Biochemist: The target is a T9SS type A sorting domain-containing protein from a Bacteroidota bacterium: MGLDEDLTASSVQLKLFPNPATNHINLQTTGFKNSTITILNTMGQTVFTSNLSEAQNQTTINISKLSSGVYFIKVNDNENAVTLKFVKQ

The starting antibody Fv is: VH: EVKLVESGGGLVQPGGSLKLSCATSGFTFSNSGMYWVRQNSEKRLEWVAFIGAYGGDPFYADIVKGRFTISRDNAKNTLYLQMSRLKSEDTAMYYCTRDNVNDDFLPENQYAMVDWGQGTLVTVSA VL: DIQMTQTTSSLSASLGDRVTISCRASQDISNYLNWYQQKPDGTVKLLIFYTSRLQSGVPSRFSGSGSGTDYSLTISNLEQEDIATYFCQQDSNRRSTFGGGTKLEIL

Predicted starting complex, target first:
Amino acid sequence: MGLDEDLTASSVQLKLFPNPATNHINLQTTGFKNSTITILNTMGQTVFTSNLSEAQNQTTINISKLSSGVYFIKVNDNENAVTLKFVKQ
Amino acid sequence: EVKLVESGGGLVQPGGSLKLSCATSGFTFSNSGMYWVRQNSEKRLEWVAFIGAYGGDPFYADIVKGRFTISRDNAKNTLYLQMSRLKSEDTAMYYCTRDNVNDDFLPENQYAMVDWGQGTLVTVSA
Amino acid sequence: DIQMTQTTSSLSASLGDRVTISCRASQDISNYLNWYQQKPDGTVKLLIFYTSRLQSGVPSRFSGSGSGTDYSLTISNLEQEDIATYFCQQDSNRRSTFGGGTKLEIL
Repeated sequence: MGLDEDLTASSVQLKLFPNPATNHINLQTTGFKNSTITILNTMGQTVFTSNLSEAQNQTTINISKLSSGVYFIKVNDNENAVTLKFVKQ
Repeated sequence: EVKLVESGGGLVQPGGSLKLSCATSGFTFSNSGMYWVRQNSEKRLEWVAFIGAYGGDPFYADIVKGRFTISRDNAKNTLYLQMSRLKSEDTAMYYCTRDNVNDDFLPENQYAMVDWGQGTLVTVSA
Repeated sequence: DIQMTQTTSSLSASLGDRVTISCRASQDISNYLNWYQQKPDGTVKLLIFYTSRLQSGVPSRFSGSGSGTDYSLTISNLEQEDIATYFCQQDSNRRSTFGGGTKLEIL
């Protein structure tokens, strides 16, 4: 038993590099439709938001104005959401 | 309507101090990063300082580091620039600016100075 | 620091003309390039951000392009209100820098 639908629904991928990062992070996405990118600090506050079109599988984000610390980046479309942690130096 | 209104400029001798204020309205100040930018008599624009919305140390242009302090009071919707040990090269029109990050219709991947005040003039002269 | 160069400091054109203002960075700034307009009264507003994104409320006769180190602002169908000085600005790192400005005069 087991439902393959949950595994299929989780087949999107998000990669982030470098980590730690200084001025820029690169996102690589697979399987997302038109999406929202959100960066959150450890208090859950949004410090950056942007959009990612379905045609894009890479984007570079300028984080130079973020304070040093731990952040979470979320990419979500209507059906999927993936969150990664990164460190801003 | 977004408003940014700088005040506190004036004439000061070298070595002196001034504190600039920027009163803001028409946006959620506590969610916005803020800048000070200055324009000298040759019309060159120079970024001076940045303070983010969500804690963390502010950062400064090298030529003002150690002499200027940017701060904010979110309860009063006011940005400040404390200037000390002023020099003649600090003479400029000082602008308060708002960062465009966290706007609902933000474009991808950028910081930009989306709103500017009218400026306050600082003159450092012996 | 990244130096931003606008080699043309002053430009004259006629109403209805199309003009292009150039901006060059001393190193690759990855399209983190903004354009500002400063009117003669000192008022500054954002025109273009991230190379080509038009700020809300800015007329569509303004456009931006470029990549790497070379960027430009194009103003089509010049109007009297376009008399201003135009500045580019890079924000690819913590030490944002501006070009020296290009003053546009309309004959």

How does it sit?

Structural biologist: Every structure and binding effect here is computed, with nothing measured. Numbering is sequential along each chain; H: and L: mark the antibody's heavy and light chains, and unprefixed residues are the target's.

H:Y35, H:F50, H:F59 and H:Y111 surround K65, which forms a salt bridge with L:D91. H:Y54 lies against Q45, T46 and V47, and H:V101 against F48. The light chain reaches H24, T60, N62 and the loop around S64.

Biochemist: What does H:Y35D + H:Y54V + L:S96R do?

Structural biologist: The tyrosines rest on K65 and Q45 to V47 respectively; the serine has no lasting contact. The predicted loss is large. No reliable pose emerges, perhaps because aromatic surface disappears from both patches.

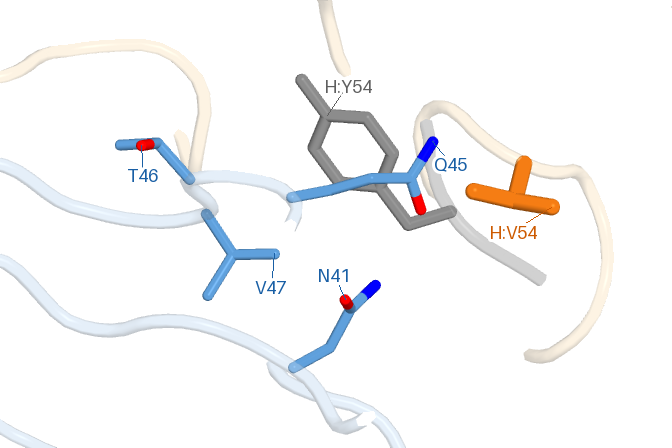
H:Y54V near N41, Q45, T46 and V47, with the old side chain gray, the new orange and the target blue. Each close-up shows one of several predicted models, with close polar atoms joined by dashes; the description keeps to bonds found in a majority of the models.

Biochemist: And H:Y54D + L:S92I?

Structural biologist: H:Y54 covers that same stretch, and the L:S92 backbone hydrogen-bonds to H24. This mutant is predicted to bind far worse. Its placement is uncertain, so either change could be responsible.

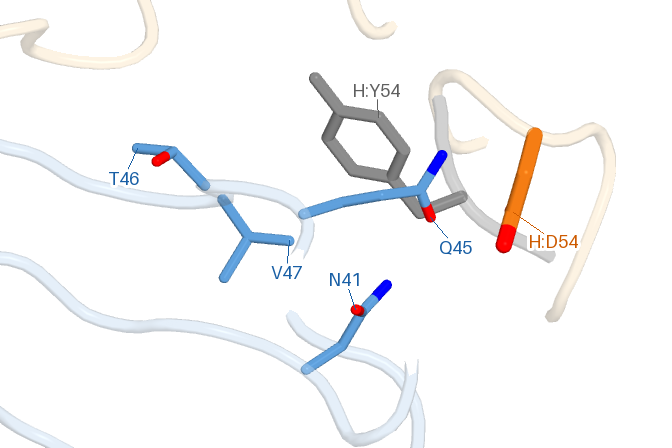
H:Y54D beside Q45, T46 and V47.

Biochemist: What about H:N102R + H:N109D, in CDR-H3?

Structural biologist: H:N102 grazes V47 to T49, and H:N109 hydrogen-bonds to the T60 backbone. Predicted binding is essentially unchanged. Arginine only brushes the target and aspartate loses the bond, but new contacts from H:F105 to S50 and H:P107 to T59 may compensate. The baseline stays.

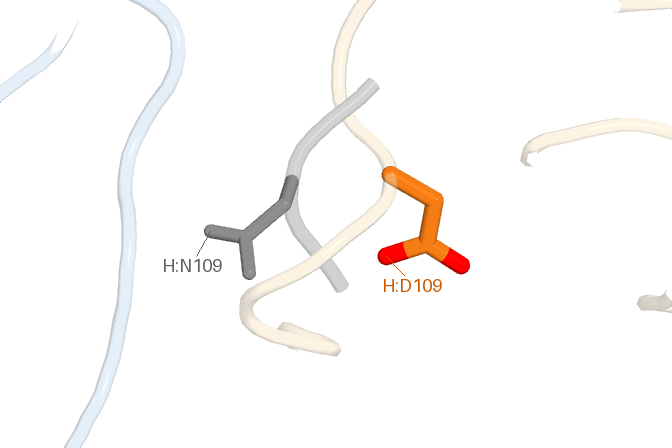
The H:N109D side chains.

Biochemist: How does H:Q110N + L:Y32F + L:N93E fare?

Structural biologist: H:Q110 has no steady partner. L:Y32 lies against H24 and N62 and bonds to the T60 and N62 backbones, while the L:N93 backbone bonds to K65. The result is a predicted gain, and becomes the baseline.

Phenylalanine fits against H24, T60 and N62, and L:S92 adds a hydrogen bond to H24. H:N110 stays clear, and L:E93 only skims the surface. The ring may matter more than its hydroxyl, though no change is isolated.

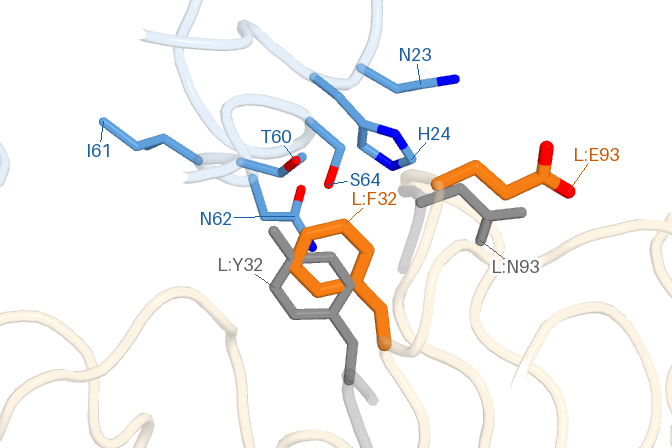
L:Y32F and L:N93E among N23, H24, T60, N62 and S64.

Biochemist: From there, H:Y54E + L:S92K?

Structural biologist: H:Y54 now rests on V47, and L:S92 bonds to H24 through backbone and side chain. This is expected to hurt badly. No dependable pose results; glutamate may suit valine poorly, and lysine cannot reproduce serine's short hydroxyl contact.

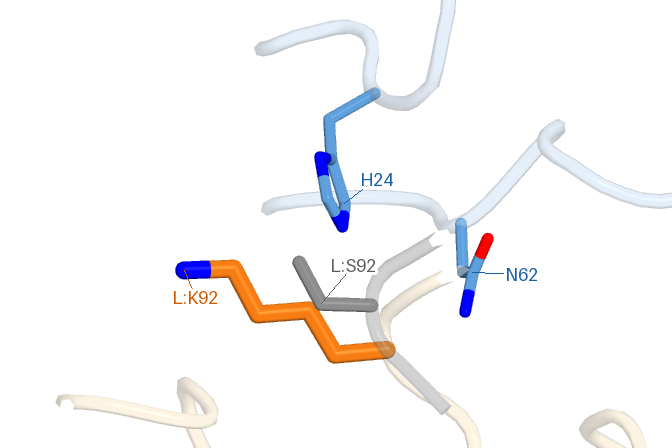
L:S92K near H24 and N62.

Biochemist: And H:D57S + L:S92P?

Structural biologist: H:D57 just brushes S67, while L:S92 holds H24. A much weaker binder is expected. The complex is poorly defined, plausibly because proline removes the hydroxyl and constrains the backbone.

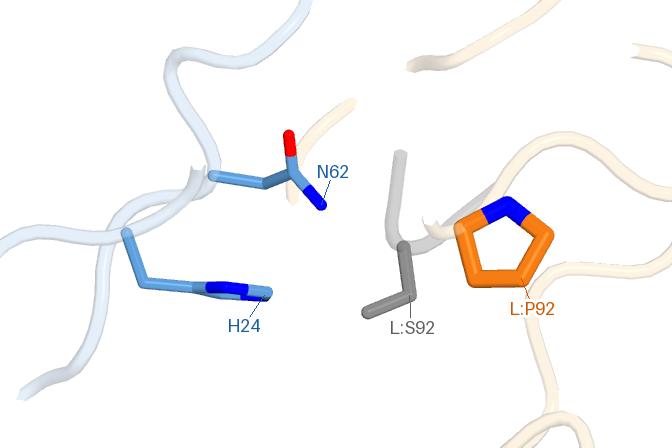
L:S92P beside H24 and N62.

Biochemist: What happens with H:F59Y + H:P107Y + L:F32Y?

Structural biologist: H:F59 leans on K65, H:P107 grazes S50 and N51, and L:F32 covers H24, T60 and N62. There is a large predicted loss. Without a trustworthy pose, contacts cannot explain it.

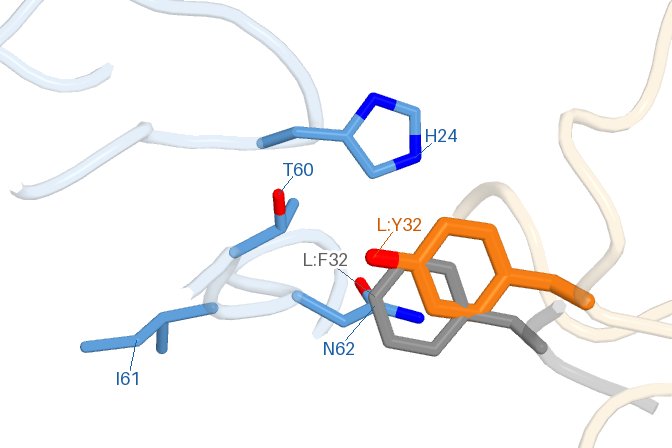
L:F32Y with H24, T60, I61 and N62.

Biochemist: How about H:Y54V + H:P107Q + L:F32M?

Structural biologist: The originals meet V47, the edge of S50 and N51, and the H24 patch, respectively. The mutant is predicted to bind worse. Valine touches Q45, glutamine engages T49 and S50, and methionine keeps phenylalanine's partners, but L:S92 loses its side-chain bond to H24. Flat rings may support this interface better.

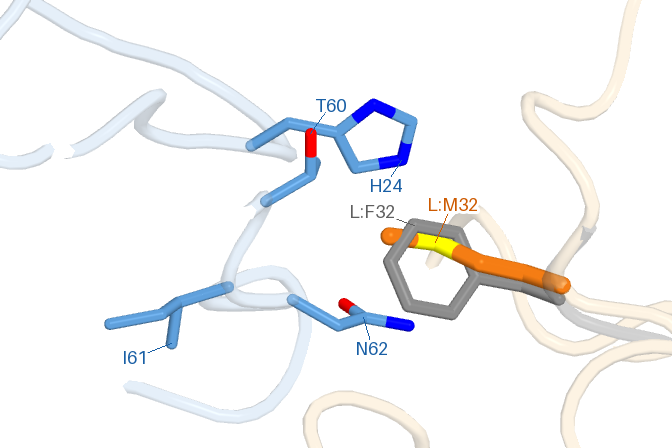
L:F32M against H24, T60 and N62.

Biochemist: And H:N102L + H:N109G?

Structural biologist: In this baseline, H:N102 bonds to the V47 and T49 backbones, and H:N109 to T59. The pair is expected to help and is carried forward. Leucine nestles against T46, V47 and F48, while glycine barely reaches the target. Hydrophobic contact probably outweighs the lost bonds, and glycine may let the loop settle.

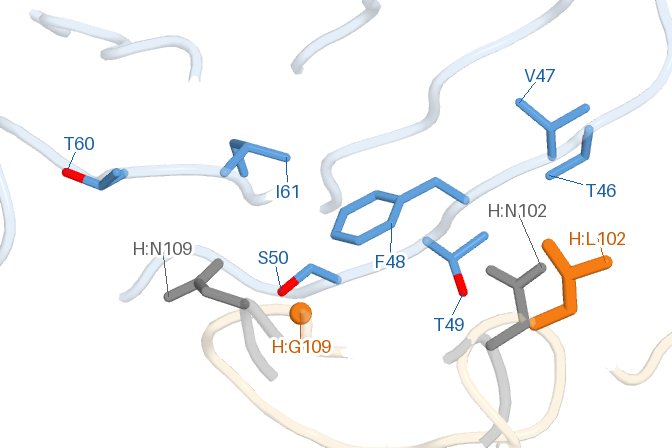
H:N109G and H:N102L near T46 to S50, T60 and I61.

Biochemist: What does H:Y35R + H:L102F do?

Structural biologist: H:Y35 sits on K65, and H:L102 on T46 to F48. It is expected to be a weaker binder. Arginine brings positive charge close to K65, phenylalanine only skims F48 and T49, and H:V101 leaves F48. Repulsion and poorer fit could both contribute.

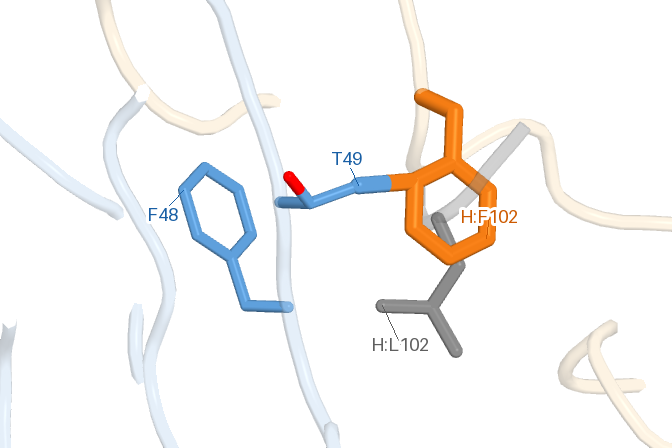
H:L102F near F48 and T49.

Biochemist: Take H:F50L + H:G109M + L:F32Y.

Structural biologist: H:F50 contacts K65, H:G109 grazes F48, S50 and N62, and L:F32 covers its usual patch. Binding is predicted to be far worse. Leucine retains K65, methionine finds no partner, and tyrosine loses T60. Despite gains elsewhere, H:F59 leaves K65 and bonds from L:S92 to H24 and L:R94 to S64 disappear, suggesting a shifted fit.

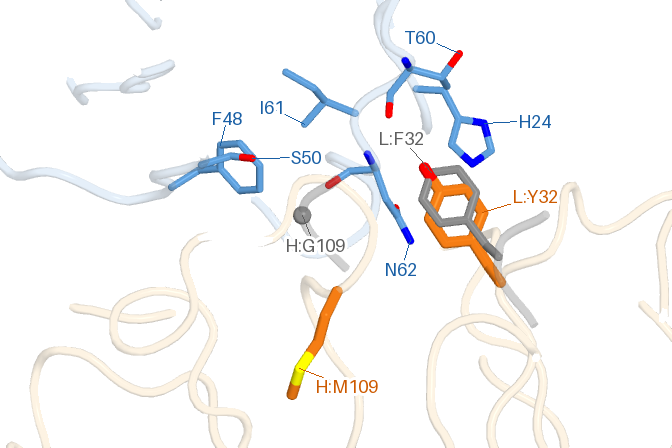
L:F32Y and H:G109M around H24, F48, S50, T60 and N62.

Biochemist: And just H:G109N + L:F32Y?

Structural biologist: These replace the same lightly touching glycine and the ring on H24, T60 and N62. The predicted loss is again large. Asparagine reaches F48 and tyrosine bonds to the N62 backbone, but tyrosine loses T60, H:Y54 leaves V47, and L:R94 leaves S64. The new contacts may come at the cost of overall seating.

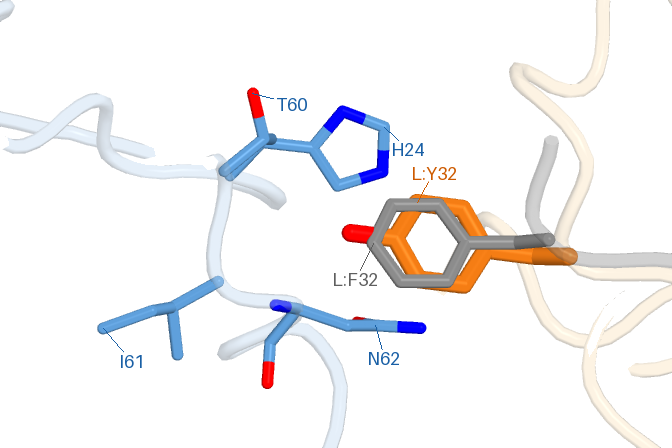
L:F32Y beside H24, T60, I61 and N62.

Biochemist: What about H:L106N + H:Y111W?

Structural biologist: The H:L106 backbone bonds to S50, and H:Y111 rests on N62 and K65. This mutant is expected to be a stronger binder and becomes the baseline.

Tryptophan spans F48, N62, K65 and L66 and hydrogen-bonds to the N62 backbone. H:N106 has no steady contact, but H:P107 gains a backbone bond to N51. The broader ring is a plausible cause, although the changes come together.

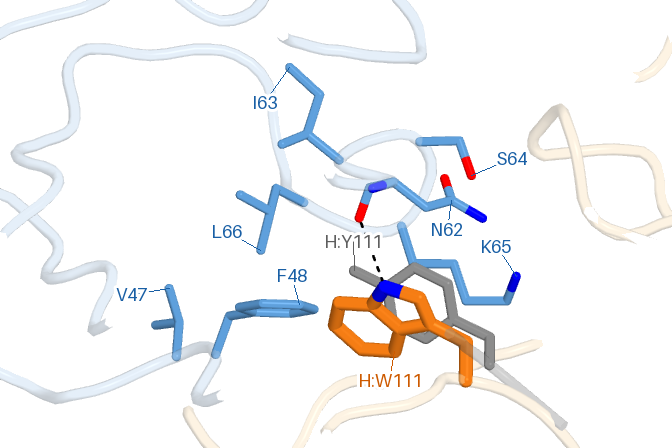
H:Y111W among F48, N62, K65 and L66.

Biochemist: How does H:G109N + L:Y50T fare?

Structural biologist: H:G109 skims F48 to S50, and L:Y50 brushes T60. The pair is expected to hurt. Asparagine barely meets the target and threonine loses touch, though H:L102 gains T49 and L:D91 forms a salt bridge with K65. The contacts explain little; the loop may prefer glycine's flexibility.

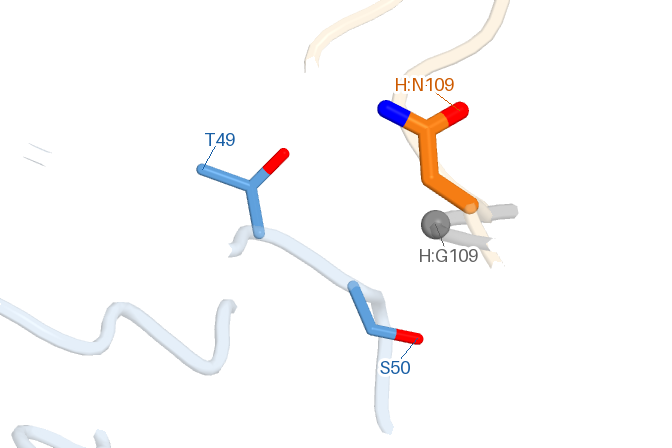
H:G109N near T49 and S50.

Biochemist: And H:Y54K + H:D57I + L:F32L?

Structural biologist: H:Y54 lies on Q45 and T46, the H:D57 backbone bonds to S67, and L:F32 covers the H24 patch. A far weaker binder is expected. No convincing pose remains, possibly because both rings are gone.

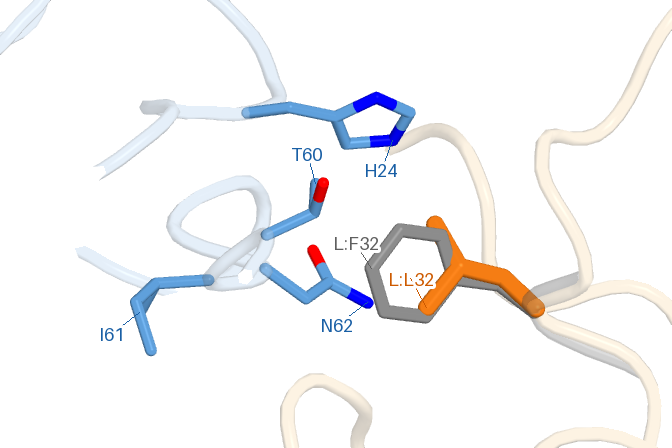
L:F32L with H24, T60 and N62.

Biochemist: What follows from H:P107E + L:D91G?

Structural biologist: H:P107 rests against N51 and bonds to it through its backbone, as L:D91 does to N62. This brings a large predicted loss. The pose is unresolved; the changes may loosen both loops, and they remove an acid near K65.

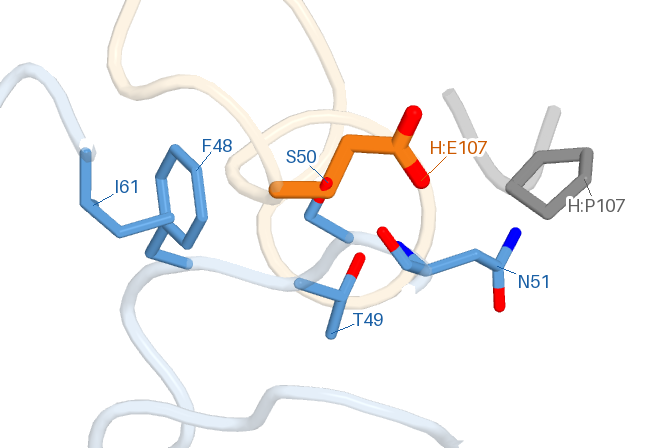
H:P107E near F48 to N51 and I61.

Biochemist: And H:P107S + H:W111L?

Structural biologist: Proline holds N51, while tryptophan spans F48, N62, K65 and L66. The mutant is predicted to bind much worse. Serine only grazes T49 to N51, leucine keeps just N62, and H:V101 loses its backbone bond to T49. Leucine seems too small here, and serine may brace the loop less well.

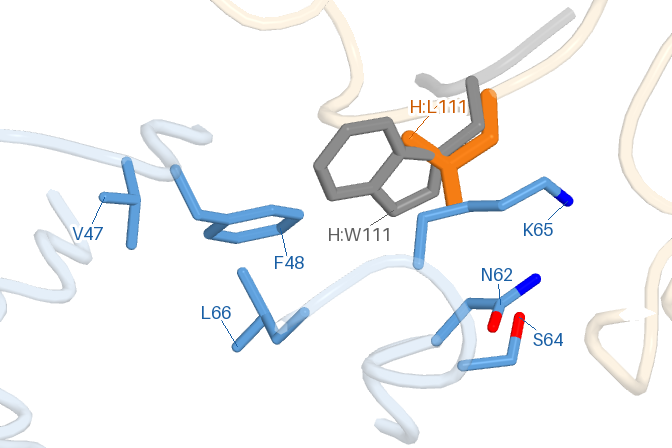
H:W111L among F48, N62, K65 and L66.

Biochemist: Which design comes out best?

Structural biologist: The one carrying H:N102L + H:L106N + H:N109G + H:Q110N + H:Y111W + L:Y32F + L:N93E. It has a confidently modelled interface and is predicted to bind far better than the start.

Its sequence is: VH: EVKLVESGGGLVQPGGSLKLSCATSGFTFSNSGMYWVRQNSEKRLEWVAFIGAYGGDPFYADIVKGRFTISRDNAKNTLYLQMSRLKSEDTAMYYCTRDNVLDDFNPEGNWAMVDWGQGTLVTVSA VL: DIQMTQTTSSLSASLGDRVTISCRASQDISNFLNWYQQKPDGTVKLLIFYTSRLQSGVPSRFSGSGSGTDYSLTISNLEQEDIATYFCQQDSERRSTFGGGTKLEIL

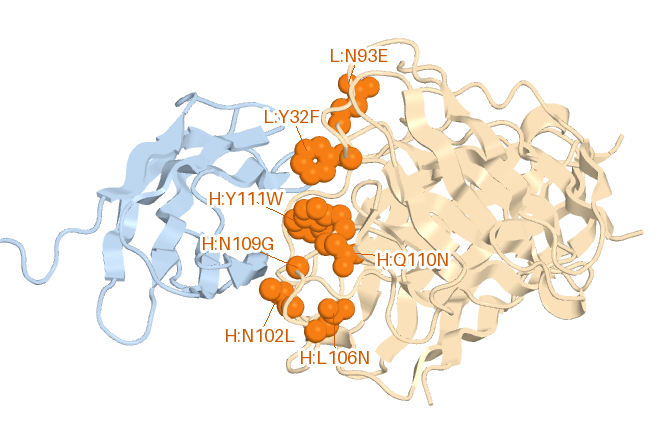
The final complex, target pale blue and antibody pale orange, with changed side chains as orange spheres.

Biochemist: So what does this target want?

Structural biologist: The predictions favor aromatics around K65, from H:Y35, H:F50 and H:F59, with H:W111 extending to F48, N62 and L66. They favor aliphatic H:V101 on F48 and H:L102 along T46 to F48, with H:Y54 beside Q45 and T46. H:P107 supplies backbone bonding to N51, and H:G109 may provide flexibility. In the light chain, they favor L:F32 against H24, T60 and N62, small polar L:S92 at H24, and keeping L:D91 and L:R94 at N62 and the S64 loop.

They disfavor added positive charge beside K65, replacing H:Y54, H:P107 or L:S92, shrinking H:W111, and restoring the hydroxyl on L:F32 or a side chain at H:G109. Because every mutant combines changes, these preferences for individual residues remain inferences.